# Tuning a nanobody against ribosomal protein uL29

The target was the bacterial large ribosomal subunit protein uL29: MKVKDFREMNATELNQKIAVLKEELFNLRFQLATGQLENPMRIKEVKKSIARVKTIQREQEMKQA

The starting nanobody, numbered sequentially along its chain, was: EVQLVESGGGLVQPGGSLRLSCAASGRTSSISEMAWFRQAPGQEREFVAGITVGEGDILYADSVRGRFTNSRDNSKNTLYLQMNSLRAEDTAVYYCAALAWSTPDYDDDSNLELYWGQGTLVTVSS

Modelled complex:
Amino acid sequence: MKVKDFREMNATELNQKIAVLKEELFNLRFQLATGQLENPMRIKEVKKSIARVKTIQREQEMKQA
Amino acid sequence: EVQLVESGGGLVQPGGSLRLSCAASGRTSSISEMAWFRQAPGQEREFVAGITVGEGDILYADSVRGRFTNSRDNSKNTLYLQMNSLRAEDTAVYYCAALAWSTPDYDDDSNLELYWGQGTLVTVSS
């Protein structure tokens, strides 16, 4: 998902997106530790997406402050 | 190393409640995530509930959502599972699990190590 897509989300949508991504990361980490994860690069992709969403949240909070 | 010790299992009637505890010791500051899994006879170990240690995010399997509450006391390094409205299908050995960093390099998730407790038996029967 591109940063541009996240910038059109409201605060509720961004929180929901982060929750989904964090749940995915949690599951991927257990899969990695048990040797069941076929694509370790997915962890890196999810981490990047979480970072992008958090950056946009911070920007929106600054505009409203 | 991380050690996990579960307690609180037992025999309970359908509709009853139990509270499970998992005390963590050893390198507890390196724990990133903790979870409860369960295994019924003849079945694979299945995820029940999880928690992230730093941010405190809580996750549940669909089969237990609304009935079980997962929580952690950071000062005691103890994970709790409050189980309400228990059903016969909840009968299983419940295991505490933890993912802990083997090094301070948090960029590489392959440095996460998995630890299991010994399990505590929960039996839900009339």

Every structure and binding effect described here was computed, not measured.

## 1. p.Thr52Phe

The binder's Thr52, in CDR2, rested against the target's Phe26. Binding by the p.Thr52Phe variant was predicted to surpass that of the starting design, making it the new baseline.

Phe52 kept the Phe26 contact and also reached the target's Lys22, while the backbone of the binder's Asp107 gained a hydrogen bond to Lys47. The larger ring probably covered more of the target's helical surface, where an aromatic ring and a lysine's hydrocarbon stem are both good partners.

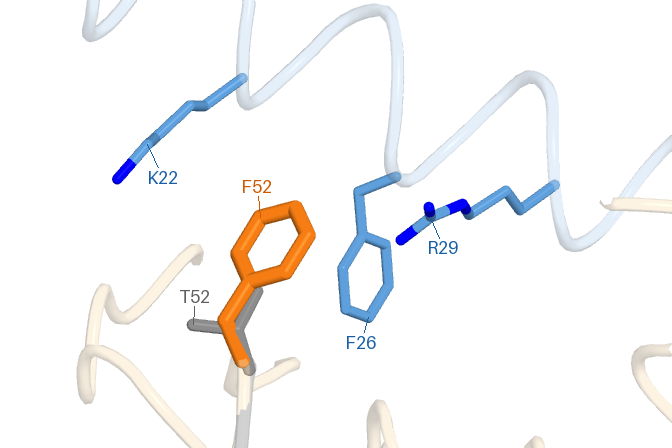
p.Thr52Phe near Lys22, Phe26 and Arg29, with the old side chain in gray, the new one in orange and target residues in blue. Here and below, any dashes link polar atoms that lie close in one sampled model; only those that persist from model to model count as bonds in the text.

## 2. p.Glu33Asn, p.Leu59Trp and p.Tyr106Phe

In CDR1, Glu33 touched the target's Phe26 and formed a salt bridge with Arg29. Leu59 in CDR2 lay against Glu23 and Phe26, and Tyr106 in CDR3 only grazed Lys47. A quick pass on the predictions suggested that the trio helped binding, and it became the baseline.

Asn33 still touched Phe26 and now hydrogen-bonded to Arg29, Trp59 kept the leucine's partners, and Phe106 had no steady contact. Elsewhere in the binder, Phe52 gained the target's Leu25, Leu99 gained Phe26 and Trp116 gained Phe30, while Ala35 lost Phe30 and Leu114 lost Ala33. Better hydrophobic packing may explain the gain, though no single mutation could be credited.

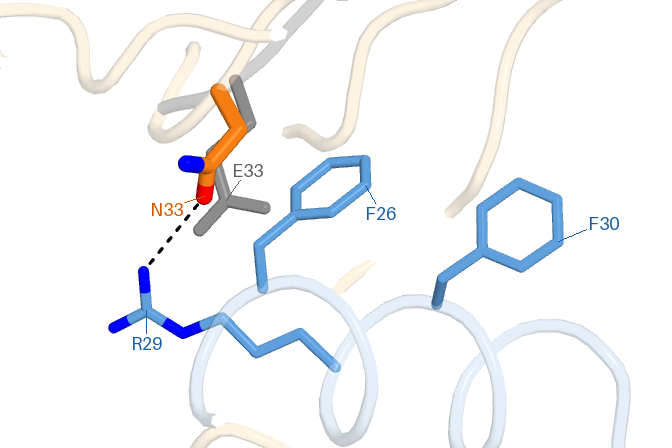
p.Glu33Asn beside the target's Phe26, Arg29 and Phe30.

## 3. p.Asp109Arg

Asp109, in CDR3, formed salt bridges with the target's Arg29 and Lys47 and nestled against Arg29 and Ile43. The p.Asp109Arg variant's modelled binding underperformed the baseline, so it was dropped.

Arg109 found no lasting partner. A positive charge placed between positively charged target residues was probably repelled.

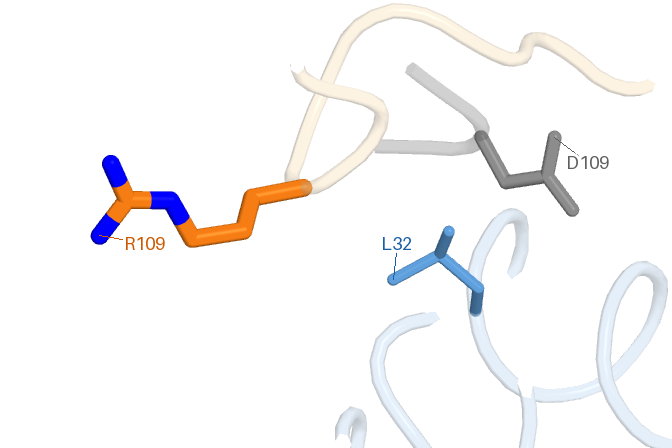
p.Asp109Arg near the target's Leu32, with the earlier binder laid onto the new pose.

## 4. p.Asp57Ala, p.Asp107Leu and p.Asp109Thr

Asp57 in CDR2 lay against the target's Lys22 and formed a salt bridge with it. Asp107 bonded to Lys47 through its backbone, and Asp109 paired with Arg29 and Lys47. The binder with these mutations was a far weaker predicted hit than the baseline, which stayed.

No reliable binding position emerged, so there were no new contacts to read. Stripping so much negative charge from a binder facing lysines and arginine was a plausible cause.

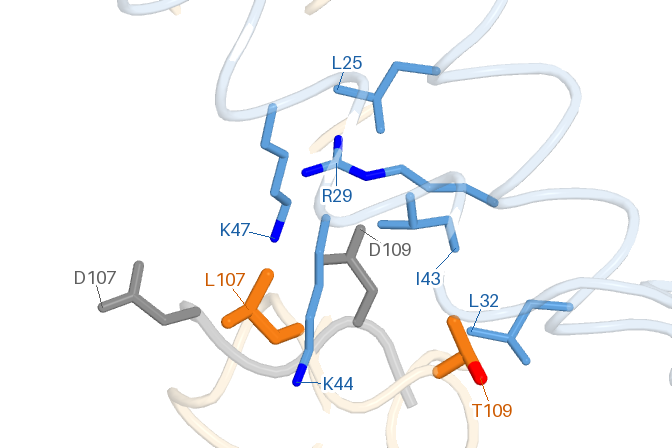
p.Asp109Thr and p.Asp107Leu laid onto the earlier design's pose, near the target's Arg29, Ile43 and Lys47.

## 5. p.Asn33Arg and p.Asp109Phe

The binder's Asn33 touched Phe26 and hydrogen-bonded to Arg29, the same target arginine that Asp109 held. The computed verdict was that this was probably a much worse binder, and it was set aside.

The complex could not be modelled with confidence. Together, the mutations removed an acid and added a positive charge near Arg29, likely turning attraction into repulsion.

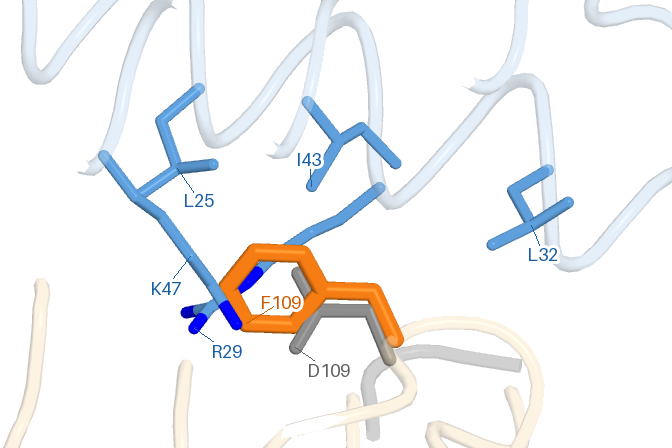
p.Asp109Phe laid onto the earlier design's pose, near the target's Arg29, Ile43 and Lys47.

## 6. p.Phe52Tyr and p.Glu55Asp

Phe52 covered the target's Lys22, Leu25 and Phe26, while its CDR2 neighbour Glu55 formed salt bridges with Lys22 and Lys54. So, this variant versus the baseline: they were predicted to bind about the same, and the baseline was kept.

Tyr52 leaned on Lys22 and hydrogen-bonded to the target backbone at Lys22 and Phe26. The shorter Asp55 held Lys22 but not Lys54, and the binder's Asn33 lost its bond to Arg29. Gains and losses may have cancelled.

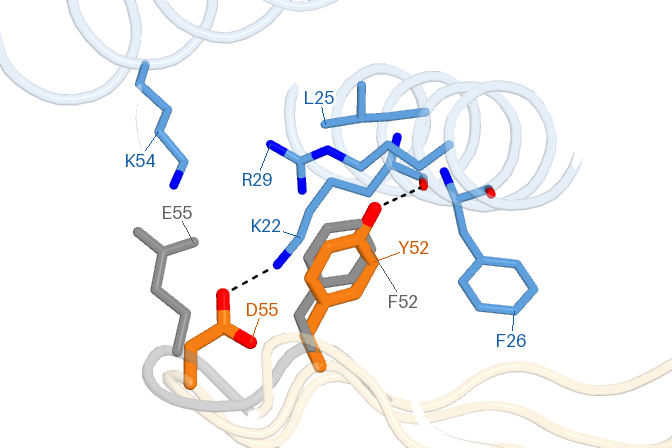
p.Phe52Tyr and p.Glu55Asp with the target's Lys22, Leu25, Phe26, Arg29 and Lys54.

## 7. p.Leu114Ala

Leu114, late in CDR3, sat against the target's Phe30. Predicted binding by the p.Leu114Ala variant trailed that of the baseline, so leucine stayed.

Ala114 still touched Phe30, and the binder's Ala97 joined in. A methyl group probably buried less of the ring than leucine had: keeping a contact does not guarantee keeping its value.

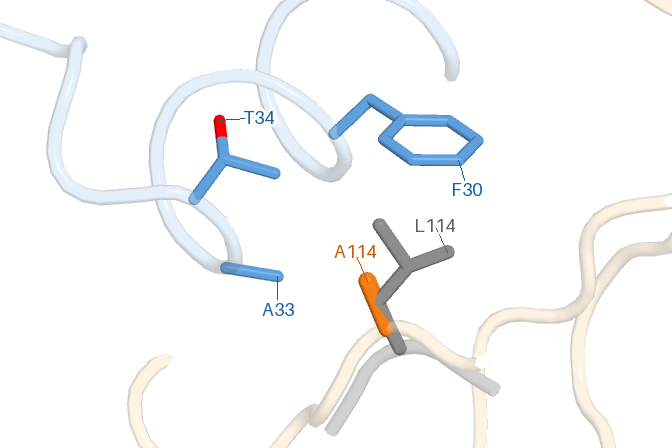
p.Leu114Ala near the target's Phe30, Ala33 and Thr34.

## 8. p.Asp57Gly

This mutation removed the binder side chain that lay along the target's Lys22 and paired with its charge. On the predictions, p.Asp57Gly seemed to hurt binding, and it was not kept.

Gly57 made no steady contact. The missing salt bridge was the simplest explanation, though glycine may also have loosened the loop.

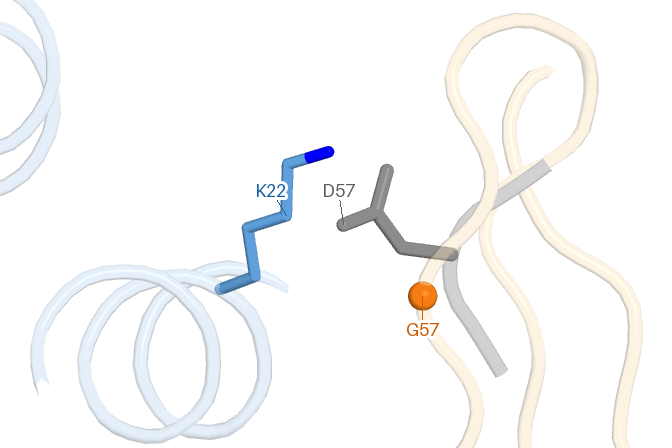
p.Asp57Gly beside the target's Lys22.

## 9. p.Asp109Ser

The binder's Asp109 bridged Arg29 and Lys47 and touched Ile43. The p.Asp109Ser variant underperformed the baseline in computed binding and was discarded.

Ser109 kept Ile43 and hydrogen-bonded to Arg29, but the salt bridges were gone, as was the bond from the binder's Asn33 to Arg29. With both serine and arginine falling short, the position appeared to need negative charge, beyond mere polarity.

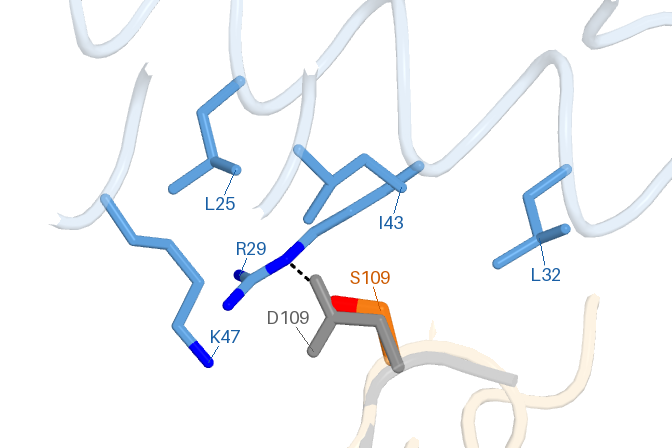
p.Asp109Ser with the target's Arg29, Ile43 and Lys47.

## 10. p.Phe52Thr and p.Asp109Pro

Phe52, which spanned the target's Lys22, Leu25 and Phe26, reverted to threonine, and proline replaced the aspartate facing Arg29 and Lys47. This binder was a much weaker hit in the modelling, leaving the baseline unchanged.

Thr52 only brushed Phe26, and Pro109 touched Leu32 and Ile43 without any charge pairing. The binder also lost the contacts of Asn33 with Arg29, Leu99 with Phe26 and Trp116 with Phe30. New contacts from Ala35 to Phe30 and Trp59 to Lys22 apparently could not offset weakening both the aromatic and the charged anchors.

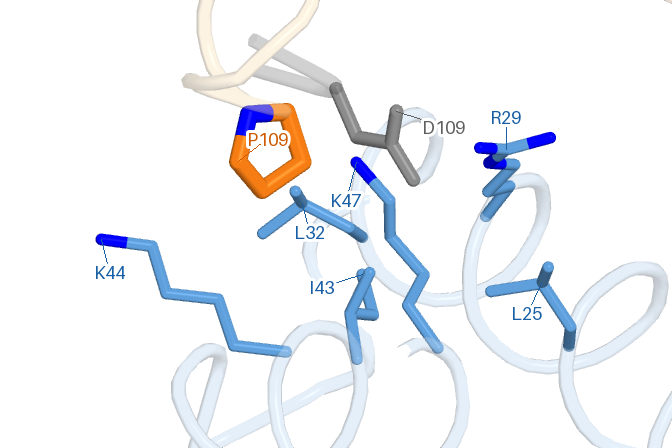
p.Asp109Pro among the target's Arg29, Leu32, Ile43 and Lys47.

## 11. p.Asp57Glu

Asp57, salt-bridged to the target's Lys22, was lengthened by one carbon with its charge intact. The prediction marked p.Asp57Glu as probably a worse binder, so aspartate remained.

Glu57 made the same kinds of contact with Lys22, so the contacts did not explain the drop. Alongside the glycine result, it suggested that side-chain length mattered as well as charge.

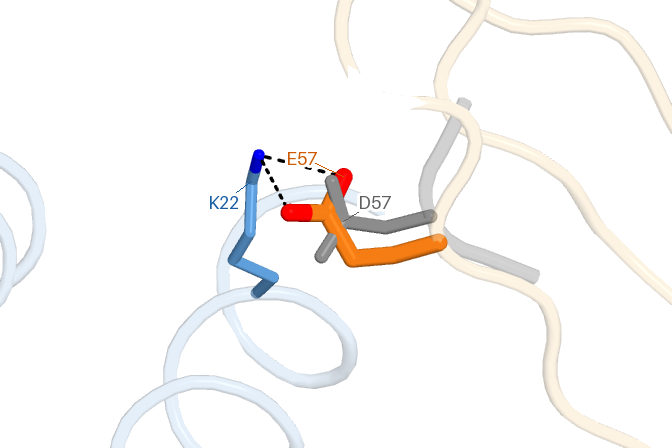
p.Asp57Glu beside the target's Lys22.

## 12. p.Met34Glu and p.Pro104Asp

Neither Met34 in CDR1 nor Pro104 in CDR3 had a steady contact with the target. So, this variant versus the baseline: it was predicted to bind tighter, and both mutations were carried forward.

Glu34 and Asp104 made no steady contact either, leaving no direct explanation. Extra negative charge might have suited the positively charged site, or the loops might have shifted subtly.

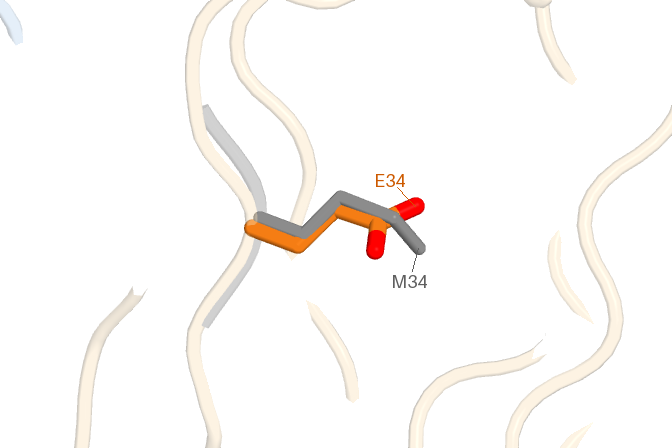
p.Met34Glu, with no target residue close enough to be drawn.

## 13. p.Asp57Ser, p.Trp59Ala and p.Asp107Tyr

Asp57 paired with the target's Lys22, Trp59 lay over Glu23 and Phe26, and Asp107 by now only skimmed Lys47. This variant's predicted binding trailed far behind that of the baseline, which stood.

Ser57 traded the salt bridge for a hydrogen bond, Ala59 kept only Glu23, and Tyr107 bonded to Lys47 through its backbone. The binder's Ser32 gained a bond to Arg29 and Ala35 reached Phe30, but Leu99 left Phe26 and Trp116 left Phe30. Lost charge and thinner cover over Phe26 probably both contributed.

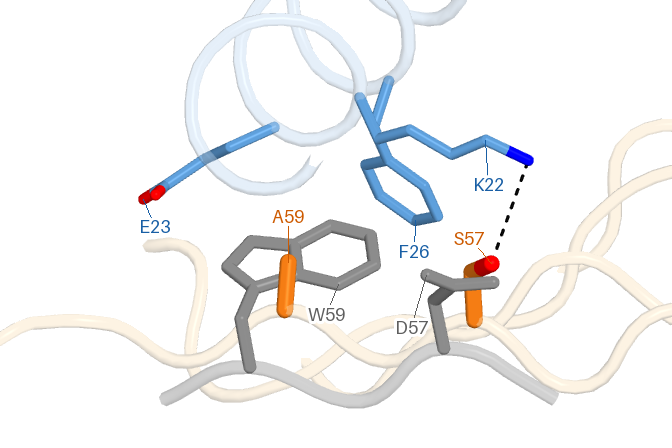
p.Trp59Ala and p.Asp57Ser with the target's Lys22, Glu23 and Phe26.

## 14. p.Leu112Tyr

Leu112, in CDR3, rested against the target's Arg29. At a glance, the predictions showed p.Leu112Tyr hurting binding badly, and it went no further.

Tyr112 looked well connected, touching Arg29 and Ala33 and hydrogen-bonding to Arg29. However, the binder's Asp109 no longer packed against that arginine. The bulky ring may have disturbed an arrangement worth more than the contacts it added.

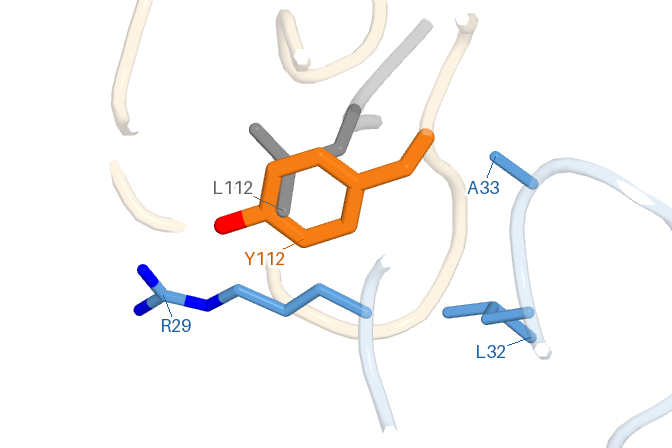
p.Leu112Tyr with the target's Arg29, Leu32 and Ala33.

## 15. p.Asn33Arg, p.Asp57Glu and p.Leu112Trp

The binder's Asn33 and Leu112 both contacted the target's Arg29, and Asp57 held Lys22. The variant's expected binding fell far short of the baseline, so none of the mutations was retained.

The modelling gave no trustworthy placement. Glu57 had already been unfavorable alone, and added charge and bulk around Arg29 may have compounded that.

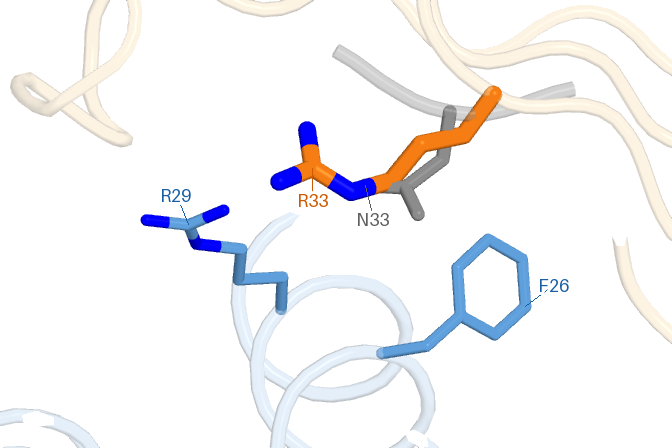
p.Asn33Arg near the target's Phe26 and Arg29.

## 16. p.Asn33Arg and p.Asp57Tyr

Here the changes fell on Asn33, beside the target's Phe26 and Arg29, and on Asp57, the partner of Lys22. The resulting binder was a far weaker computed hit, and the baseline held.

Its position on the target was again uncertain. Tyrosine could not supply a salt bridge, and Arg33 may have repelled Arg29, although that mutation was never tested alone.

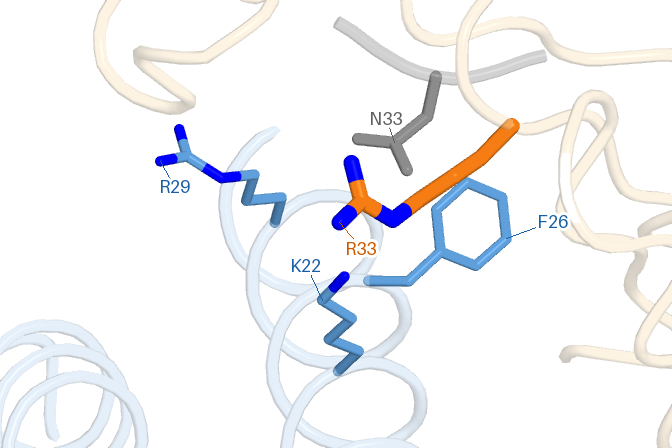
p.Asn33Arg near the target's Lys22, Phe26 and Arg29.

## 17. p.Phe52Leu, p.Leu99Arg and p.Leu112Tyr

Phe52 covered the target's Lys22, Leu25 and Phe26. In CDR3, Leu99 sat among Phe26, Arg29 and Phe30, and Leu112 flanked Arg29. The prediction pointed to a much worse binder, which was dropped.

No dependable complex emerged. Tyr112 alone had been very costly, so the other mutations could not be judged, though arginine seemed a poor match for the greasy, positively charged surroundings of position 99.

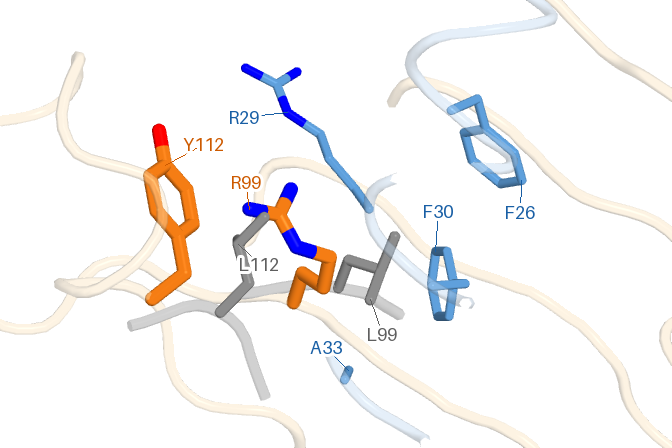
p.Leu99Arg and p.Leu112Tyr with the target's Phe26, Arg29, Phe30 and Ala33.

## 18. p.Phe52Thr and p.Trp59Leu

Phe52 and Trp59, the CDR2 rings flanking the target's Phe26, both returned to their starting residues. So, this variant versus the baseline: it was predicted to bind more weakly, and the rings stayed.

Thr52 touched only Phe26, while Leu59 kept Glu23 and Phe26. The binder's Ala35 regained Phe30, but Leu99 lost Phe26 and Trp116 lost Phe30. This fitted the earlier benefit of Phe52 without isolating the contribution of Trp59.

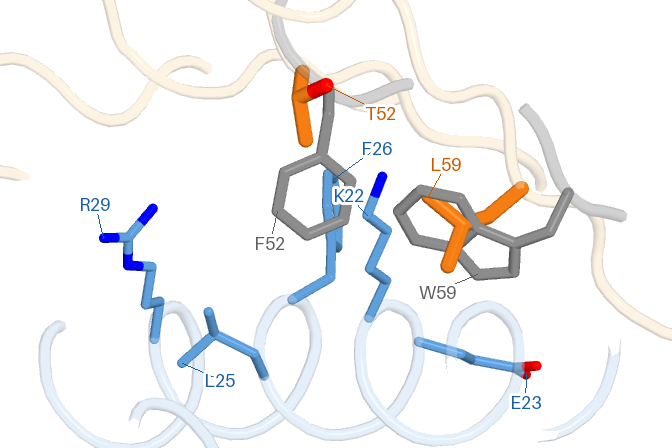
p.Phe52Thr and p.Trp59Leu with the target's Lys22, Glu23, Leu25 and Phe26.

## 19. p.Phe52Asp and p.Trp101Tyr

Phe52 lay across the target's Lys22, Leu25 and Phe26, whereas Trp101 in CDR3 made only glancing contact with Arg29. Modelled binding by this variant trailed that of the baseline, and it was not adopted.

Asp52 merely grazed Arg29, and Tyr101 hydrogen-bonded to it. The binder's Trp59 gained Lys22 and Ala35 moved from Phe26 to Phe30, while Leu99 lost Phe26 and Trp116 lost Phe30. Even on this positively charged target, an acid was probably no substitute for a well-seated ring.

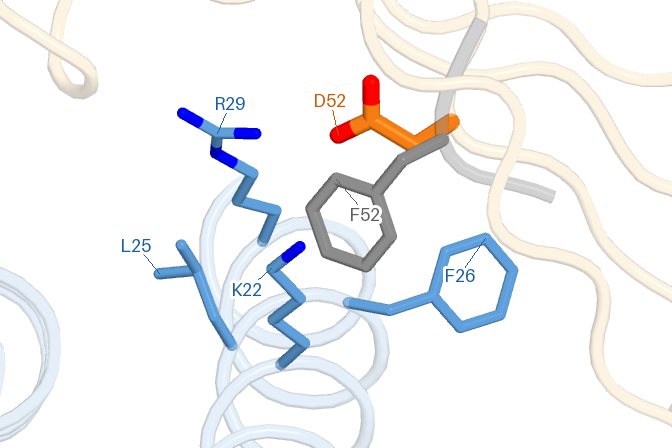
p.Phe52Asp with the target's Lys22, Leu25, Phe26 and Arg29.

## What uL29 wants from a binder

The best design was variant 12, carrying p.Glu33Asn, p.Met34Glu, p.Thr52Phe, p.Leu59Trp, p.Pro104Asp and p.Tyr106Phe. It was predicted to bind far better than the start, with moderate confidence in the modelled interface.

Its sequence was: EVQLVESGGGLVQPGGSLRLSCAASGRTSSISNEAWFRQAPGQEREFVAGIFVGEGDIWYADSVRGRFTNSRDNSKNTLYLQMNSLRAEDTAVYYCAALAWSTDDFDDDSNLELYWGQGTLVTVSS

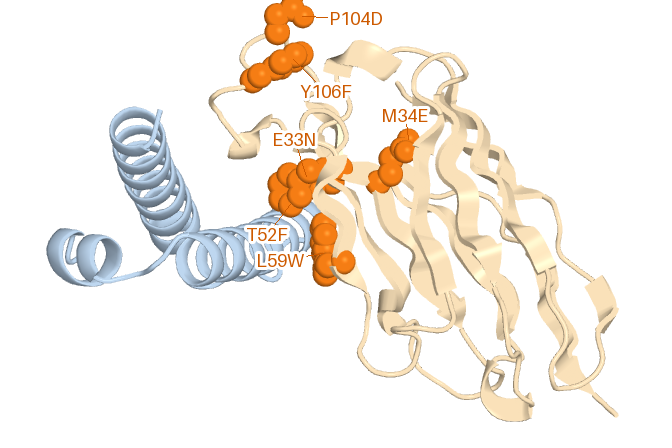
The final complex, with the target in pale blue, the binder in pale orange and side chains that differ from the start as orange spheres.

The predictions favored hydrophobic cover for the target's Phe26 and Phe30. The binder's Ala35, Phe47, Phe52, Trp59 and Leu99 surrounded Phe26, while Phe37, Leu99, Leu114 and Trp116 met Phe30. Single mutations supported an aromatic ring at position 52 and leucine over alanine at 114.

Around that core, they favored well-placed acids: the binder's Asp109 for the target's Arg29 and Lys47, and Asp57, in preference to glutamate, for Lys22. Glu55 also paired with Lys22 and Lys54, while neutral Asn33 and compact Leu112 flanked Arg29.

The changes to avoid, on these predictions, were removing the aspartates at 57 or 109, bringing positive charge near the target's Arg29, putting a bulky ring at 112, and thinning the cover over Phe26 and Phe30.